Designing a nanobody against a helix-turn-helix domain protein

The site on this helix-turn-helix domain protein poses a problem of mixed chemistry. Its helices present nonpolar side chains beside charged ones, and its loops offer backbone groups that need hydrogen bonds. A binder has to cover the greasy surface without stranding polar groups away from water.

Target sequence: MINVAKLKATIIESGKTQVSLAKEMGMSKNTFNSKVNGRIGFSLDEVVALCEKLNICDSKSKCEIFLSQVSQKWEGVKSEVII

Starting nanobody: QVQLVESGGGLVQAGGSLRLSCAASGIAVNNVLMAWYRQDPGKQRALVARILSEKMIEYDDSVKGRFTISRDNAKNTVHLQMNSLKPEDTAVYYCNAFDFKYQREYWGQGTQVTVSS

This is the structural model for those sequences.
């Protein structure tokens, strides 16, 4: 899942608004708000565009925002489950 | 149904090269985050390489300059070119896909890489 609080903080730090960023990404304010709040998912192309527009260049920031649960934990693999 | 199938592992002498391939079905490799992980005995899987786009590729520091991740959209495959291999690179390597849109993660079965000194 995305880190909603970190993404919102990053948008603010960039000097953009959700309205302006939604327009840059070609989506409605309501759709963008739903995606930022984690109600619907971003596509890969949208994640790449966010990284570019917000200058998220380093691996740590990408992980903290978009991959916080996936990149550190892999509970989806049942290799450690015996039953 | 999504399936990831790794191939290209094996035994190689130090200084040699291997090319791992991950054939995907049920997803398009250019629509998902593709990655390679490695697993050492008794340890958690660790990220080796990850590709978001041709301009957004991430490597573990230990493999930078030696390994290259790439996508072949026409064959729906992801590769890991492994050069200048060291005994420390010995591990099971797993192909991984993450679909941001549906928040789904997929794993291959793994392929063994063994580097002899």
């Amino acid at each position: 899942m995305i880190n909603v609080a970190k993404l919102k903080a990053t948008i603010i730090e960039s000097g953009k608004t959700q309205v302006s960023l939604a327009k840059e990404m070609g989506m409605s304010k309501n759709t963008f708000n739903s995606k930022v709040n984690g109600r619907i998912g971003f596509s890969l192309d949208e994640v790449v565009a966010l990284c570019e527009k917000l200058n998220i260049c380093d691996s740590k920031s990408k992980c903290e925002i978009f991959l916080s649960q996936v990149s550190q934990k892999w509970e989806g693999v049942k290799s450690e489950v015996i039953i | 149904q999504v399936q990831l199938v790794e191939s290209g592992g094996g035994l190689v002498q130090a200084g040699g090269s291997l090319r791992l391939s991950c054939a995907a079905s049920g997803i398009a490799v250019n629509n998902v985050l593709m990655a390679w992980y490695r697993q050492d005995p008794g340890k958690q899987r660790a990220l080796v390489a990850r590709i978001l786009s041709e301009k957004m590729i991430e490597y573990d520091d230990s493999v930078k300059g030696r390994f290259t991740i790439s996508r072949d959209n026409a064959k729906n495959t992801v590769h890991l070119q492994m050069n200048s291999l060291k005994p420390e690179d010995t591990a099971v390597y797993y192909c991984n896909a993450f679909d941001f849109k549906y928040q789904r993660e997929y794993w291959g079965q793994g392929t063994q890489v063994t580097v002899s000194s």

All structures here are computer models, and each effect on binding is a prediction drawn from them, not a measurement. Residues are numbered sequentially along each chain, not by an antibody scheme.

The nanobody meets the target mainly through its three binding loops, CDR1, CDR2 and CDR3. Every substitution is in the nanobody, and target residues are always labelled as such. Each variant is made from, and compared with, the parent sequence, meaning the best design up to that point.

What does Ser53Val + Lys101Glu do to the starting design?

Result: It is predicted to weaken binding greatly. In the parent sequence, Ser53 in CDR2 rests against target Val48, and Lys101 in CDR3 shares a backbone hydrogen bond with target Phe42. The variant cannot be placed reliably on the target, so neither the branched valine nor the charge reversal can be singled out.

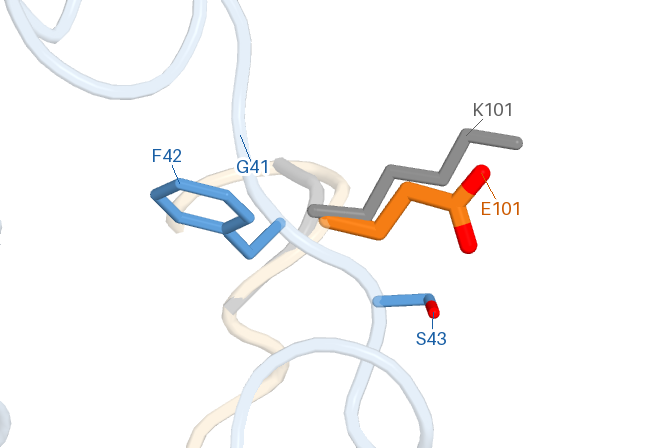
Lys101Glu, with the old side chain gray, the new one orange, and target Gly41, Phe42 and Ser43 blue. Each close-up shows one of several predicted models, with close polar atoms joined by dashes; only those that persist from model to model count as bonds in the text.

How does Val32Thr + Ser53Phe + Phe100Trp fare?

Result: It ranks far lower, with no dependable binding geometry. Val32 in CDR1 only grazes target Leu44, but Phe100 in CDR3 nestles among target Leu44, Val47, Phe66 and Leu67. Larger side chains at 53 and 100 may crowd the interface.

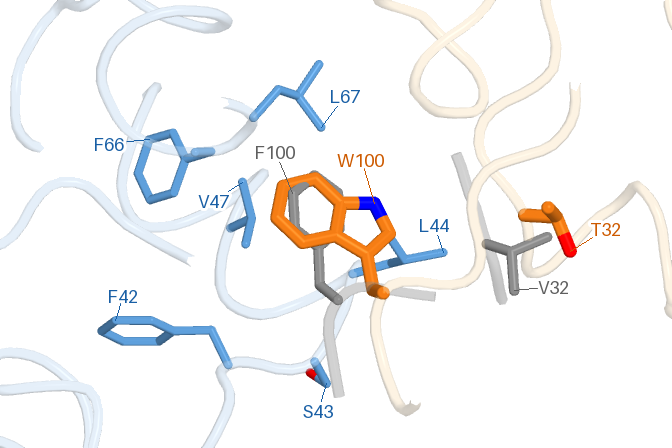
Phe100Trp and Val32Thr near target Leu44, Val47, Phe66 and Leu67.

What follows from Arg50Lys + Phe98Arg + Phe100Trp?

Result: Predicted binding weakens sharply, and the variant's placement is uncertain. Arg50 in CDR2 has only marginal contacts to lose, whereas Phe98 in CDR3 lies against target Val70. A charge beside that valine could be costly, as could extra bulk at 100.

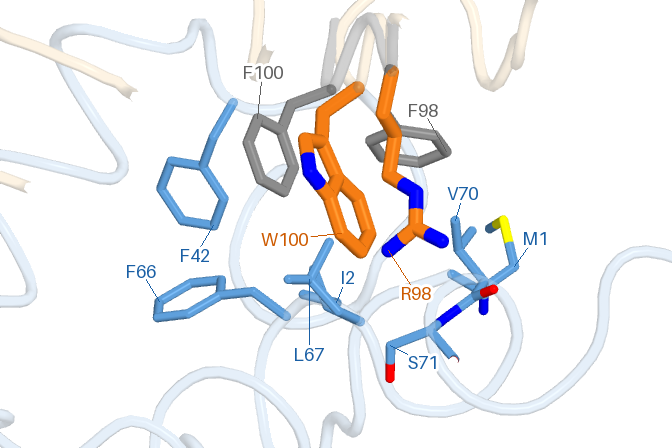
Phe100Trp and Phe98Arg, overlaid on the parent's pose, near target Phe66, Leu67 and Val70.

Where does Asn31Ser + Lys101Arg rank?

Result: It ranks higher and becomes the parent sequence. Arg101 keeps the backbone bond to target Phe42 and adds packing against target Ser43, while position 31 in CDR1 still just brushes target Leu44. The added contact is a plausible cause, though the nanobody also shifts and neither substitution is tested alone.

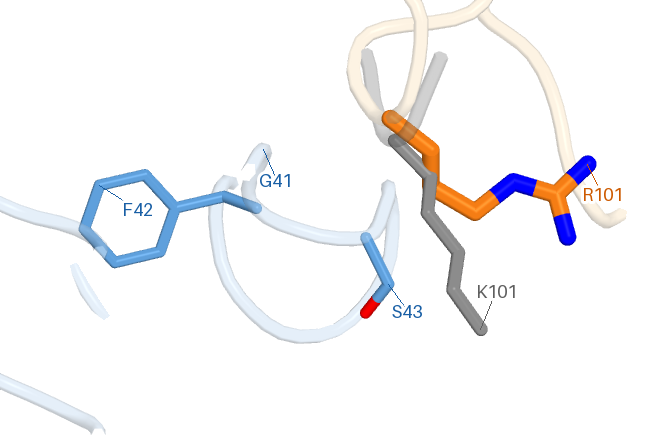
Lys101Arg beside target Gly41, Phe42 and Ser43.

What is the effect of Ser53Ala + Met56Trp?

Result: The pair is predicted to weaken binding substantially. Ala53 hardly reaches target Val48, and position 56 in CDR2 trades target Cys51 for target Leu67. The nanobody moves, and its Glu58 loses a salt bridge to target Lys62. These losses seem to outweigh new contacts with target Leu44 and Trp74.

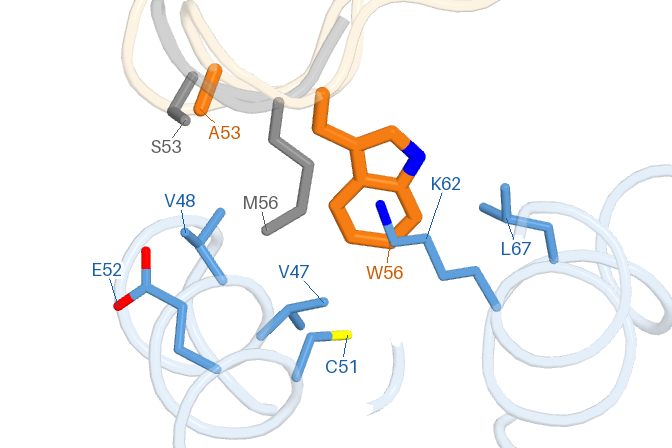
Met56Trp and Ser53Ala near target Val48, Cys51, Lys62 and Leu67.

How does Leu33Phe + Phe100Met compare?

Result: It ranks much lower and yields no trustworthy model of the complex. In the parent sequence, Leu33 of CDR1 and Phe100 both touch target Leu67. Both replacements are nonpolar, which suggests that this patch requires a particular shape as well as greasiness.

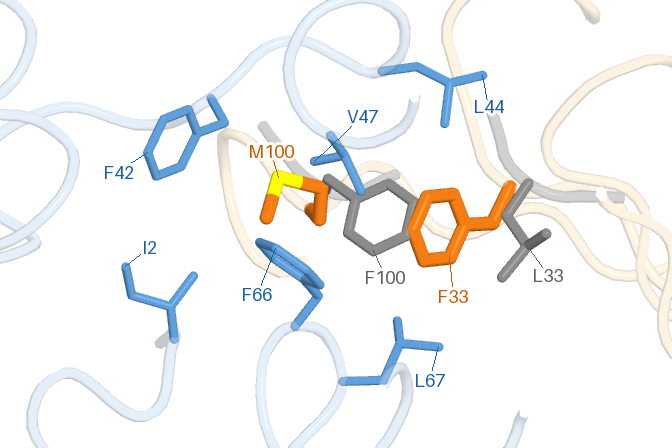
Phe100Met and Leu33Phe near target Leu44, Val47, Phe66 and Leu67.

What happens with Leu33Ile + Arg50Ser?

Result: Binding is predicted to be far weaker, with no reliable orientation. Isoleucine branches closer to the backbone than leucine and may fit target Leu67 less well. Serine is probably too short for the hydrogen bond that Arg50 now makes to target Ser59.

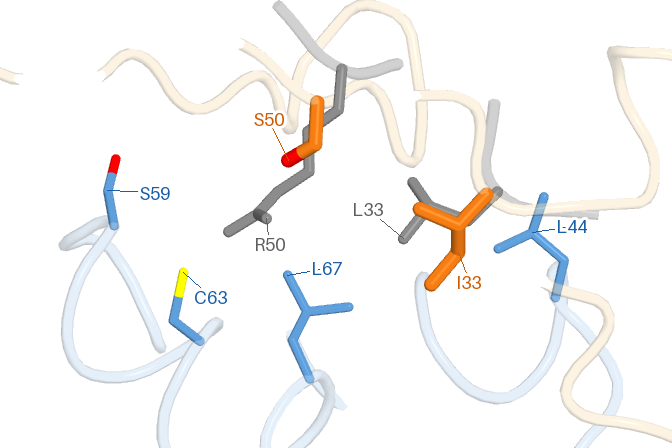
Leu33Ile and Arg50Ser near target Leu44, Ser59, Cys63 and Leu67.

What does Asn30Ser + Arg50Phe do?

Result: It is predicted to strengthen binding greatly, and both substitutions enter the parent sequence. Phe50 gives up the hydrogen bond to target Ser59 and lies against target Lys62, Cys63 and Leu67, while position 30 in CDR1 stays peripheral. The nanobody resettles: framework Tyr37 replaces Phe98 on target Val70, and Phe100 exchanges target Leu67 for target Ile2. Burial of nonpolar surface may explain the gain, although Phe50 is not tested alone.

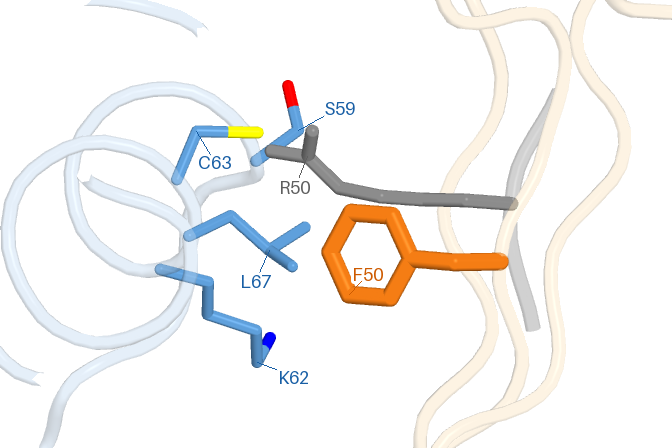
Arg50Phe beside target Ser59, Lys62, Cys63 and Leu67.

How does Ser31Ile + Met56Ile + Phe100Trp fare?

Result: It ranks far lower. Ile31 remains at the fringe, and Ile56 loses methionine's contacts with target Cys51 and Glu52. Trp100 keeps the phenylalanine's neighbours and adds a hydrogen bond to the backbone of target Phe66. Shorter reach at 56 or crowding at 100 may cost more than that bond returns.

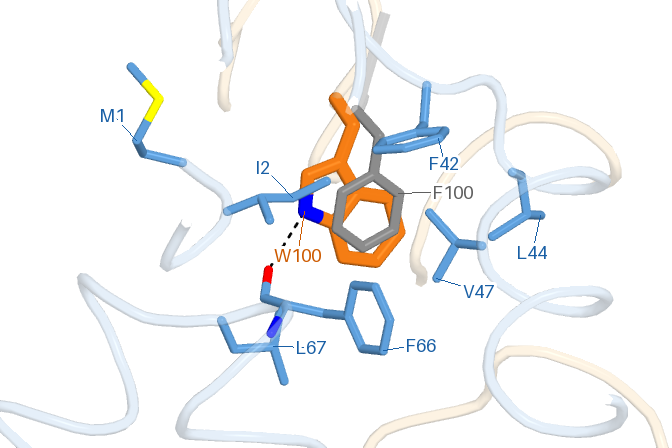
Phe100Trp among target Ile2, Leu44, Val47 and Phe66.

What comes of Glu58Asp + Gln103Tyr?

Result: Predicted binding weakens markedly. Asp58 in CDR2 retains the salt bridge to target Lys62, but both it and Met56 stop packing against that lysine. Tyr103 in CDR3 gains packing with target Met1, Ile2 and Gly41, while Glu105 loses a hydrogen bond to target Gln69. Looser packing around the lysine is one possible cause.

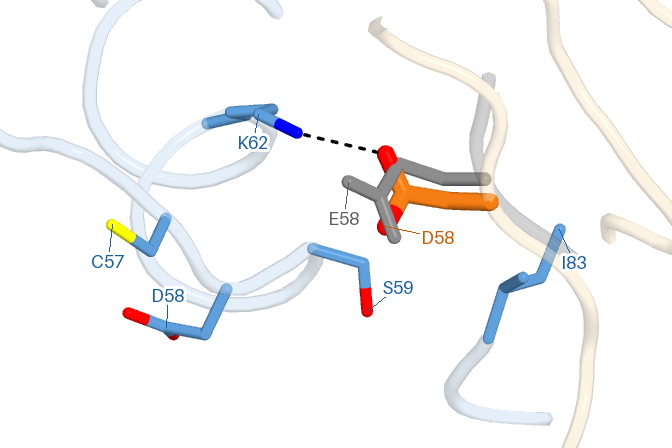
Glu58Asp beside target Ser59 and Lys62.

Where does Val32Leu + Phe100Tyr rank?

Result: It ranks about level with the parent sequence, which is kept. Leu32 only skims target Leu44. Tyr100 preserves the ring's contacts and hydrogen-bonds to the backbone of target Phe66, while Glu105 loses its bond to target Gln69. Tyrosine appears to be tolerated, without clear benefit.

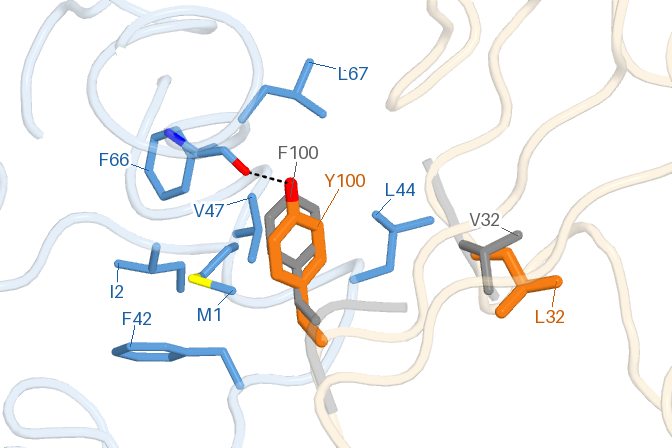
Phe100Tyr and Val32Leu near target Ile2, Leu44, Val47 and Phe66.

What is the effect of Phe50Arg + Leu52Trp + Gln103Asn?

Result: This variant is predicted to strengthen binding and becomes the parent sequence. The restored Arg50 makes little contact, but Trp52 in CDR2 spans target Val47, Lys62 and Leu67, where leucine meets only the lysine. Asn103 packs against target Met1 and hydrogen-bonds to its backbone. As the nanobody shifts, Leu33 gains target Leu44, and Phe98 and Phe100 gain target Leu67. Trp52 may take over the role of the ring at 50, though the three effects cannot be separated.

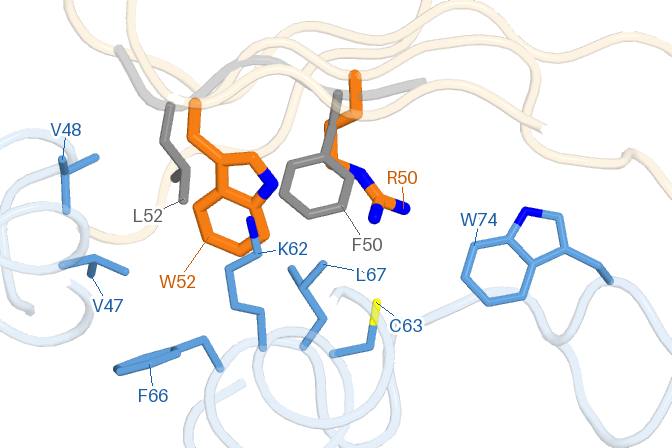
Leu52Trp and Phe50Arg near target Val47, Lys62, Cys63 and Leu67.

How does Arg50Thr + Arg101Ser compare?

Result: It ranks lower. Thr50 loses arginine's faint contacts with target Cys63 and Leu67. Ser101 keeps the backbone bond to target Phe42 but no longer lies against target Ser43, consistent with arginine's side chain being useful at 101.

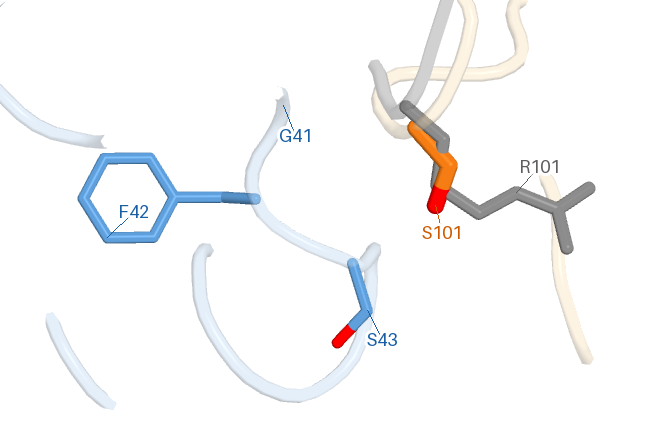
Arg101Ser beside target Gly41, Phe42 and Ser43.

What happens with Ser31Tyr + Phe100Ile?

Result: The pair is predicted to weaken binding. Tyr31 scarcely meets target Leu44, just like serine. In a shifted complex, Ile100 holds target Val47 and Leu67 but loses target Leu44 and Phe66. A compact branched side chain probably cannot span the patch as a ring does.

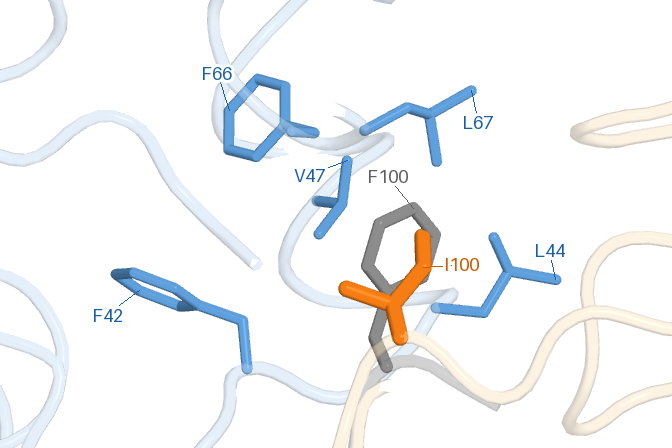
Phe100Ile among target Leu44, Val47, Phe66 and Leu67.

What follows from Ser30Val + Arg50Lys + Asn103Thr?

Result: The variant ranks lower. Positions 30 and 50 remain marginal. Thr103 still touches target Met1 but lacks the hydrogen bond to its backbone, and Leu33 loses target Leu44. Either loss could contribute.

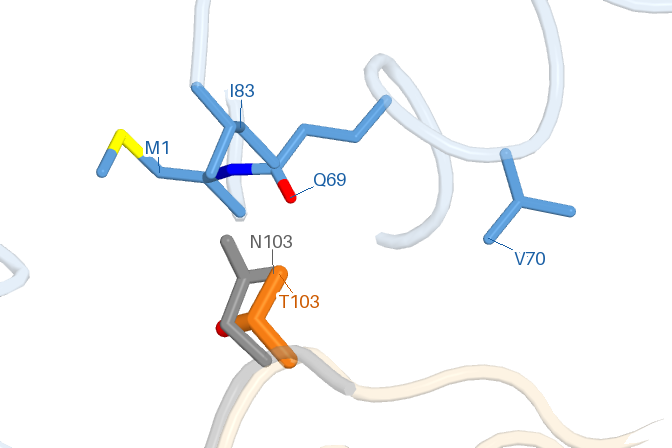
Asn103Thr near target Met1, Gln69 and Val70.

What does Glu105Leu + Tyr106Leu do?

Result: Predicted binding is essentially unchanged, and the parent sequence stays. In CDR3, Leu105 settles against target Val70 and Trp74, where glutamate has only glancing contacts. Leu106 brushes target Glu80 and Val81, while tyrosine has no steady partner. The contacts do not explain why the added packing brings no gain.

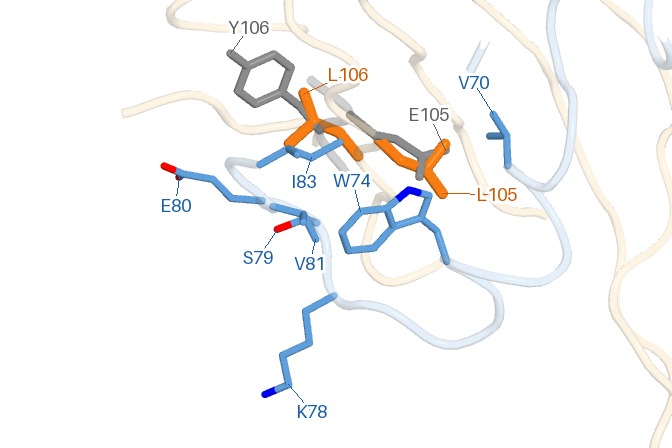
Glu105Leu and Tyr106Leu near target Val70, Trp74, Glu80 and Val81.

How does Trp52Ile + Met56Phe fare?

Result: It ranks far lower. Ile52 keeps target Leu67 but loses target Val47 and Lys62, and Phe56 trades target Val48 for target Lys62. The nanobody moves, and Glu58 loses both its hydrogen bond to target Ser59 and its salt bridge. A smaller residue at 52 and a rigid one at 56 may together disturb the fit of CDR2.

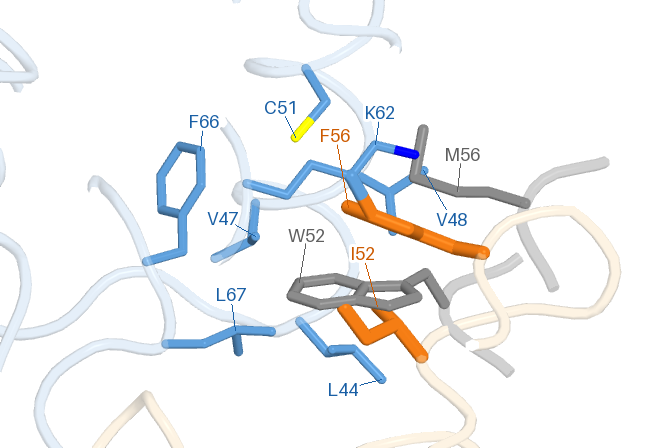
Trp52Ile and Met56Phe near target Val47, Val48, Cys51, Lys62 and Leu67.

What comes of Leu33Phe + Phe100Glu?

Result: It is predicted to weaken binding severely, and no credible complex emerges. In the parent sequence, both positions contact target Leu44 and Leu67. Burying glutamate's charge there would probably be costly, and a ring at 33 may add crowding.

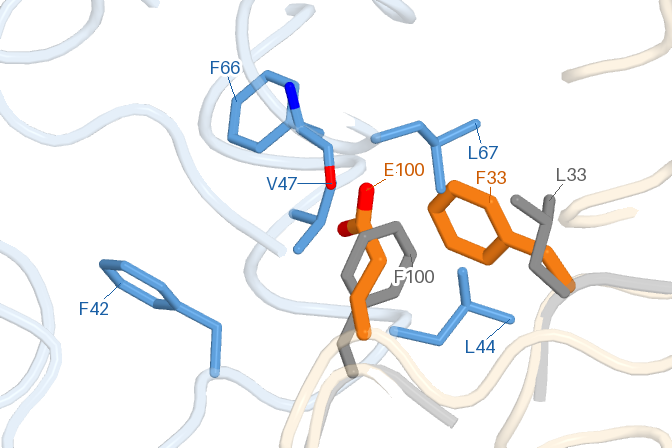
Phe100Glu and Leu33Phe, overlaid on the parent's pose, near target Leu44, Val47, Phe66 and Leu67.

The best design overall is Asn30Ser + Asn31Ser + Leu52Trp + Lys101Arg + Gln103Asn, with position 50 back at its original arginine. It ranks far higher than the starting nanobody, and its interface is modelled with confidence.

Final sequence: QVQLVESGGGLVQAGGSLRLSCAASGIAVSSVLMAWYRQDPGKQRALVARIWSEKMIEYDDSVKGRFTISRDNAKNTVHLQMNSLKPEDTAVYYCNAFDFRYNREYWGQGTQVTVSS

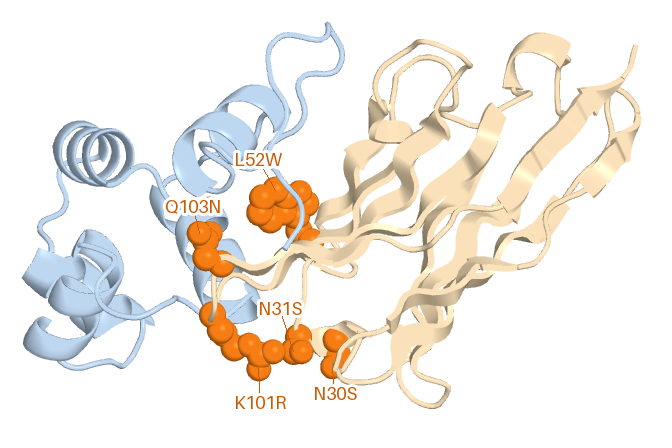
The final complex, with the target pale blue, the nanobody pale orange and the side chains that differ from the start as orange spheres.

The predictions favor a binder that covers target Leu44, Val47, Phe66, Leu67 and Val70 with well-fitted nonpolar side chains: leucine at 33, phenylalanine at 98, and phenylalanine or tyrosine at 100. They also favor a CDR2 aromatic ring against target Lys62 and Leu67, supplied by Phe50 or, in the best design, Trp52. Small Ser53 and flexible Met56 cover target Val48, with the methionine extending to target Cys51.

Around this core, the favored polar residues are Glu58, paired with target Lys62 and Ser59, Arg101 along target Phe42 and Ser43, and Asn103 at the backbone of target Met1. Nanobody positions 30 to 32 make little contact, and leucines at 105 and 106 bring no predicted gain.

Because every variant combines substitutions, what to avoid is an inference. The predictions disfavor variants with a charge at 98 or 100, with tryptophan or a nonaromatic residue at 100, or with replacements for Leu33, Ser53 or Met56. They also argue against shortening Glu58 or pulling it away from target Lys62, even when new contacts appear elsewhere.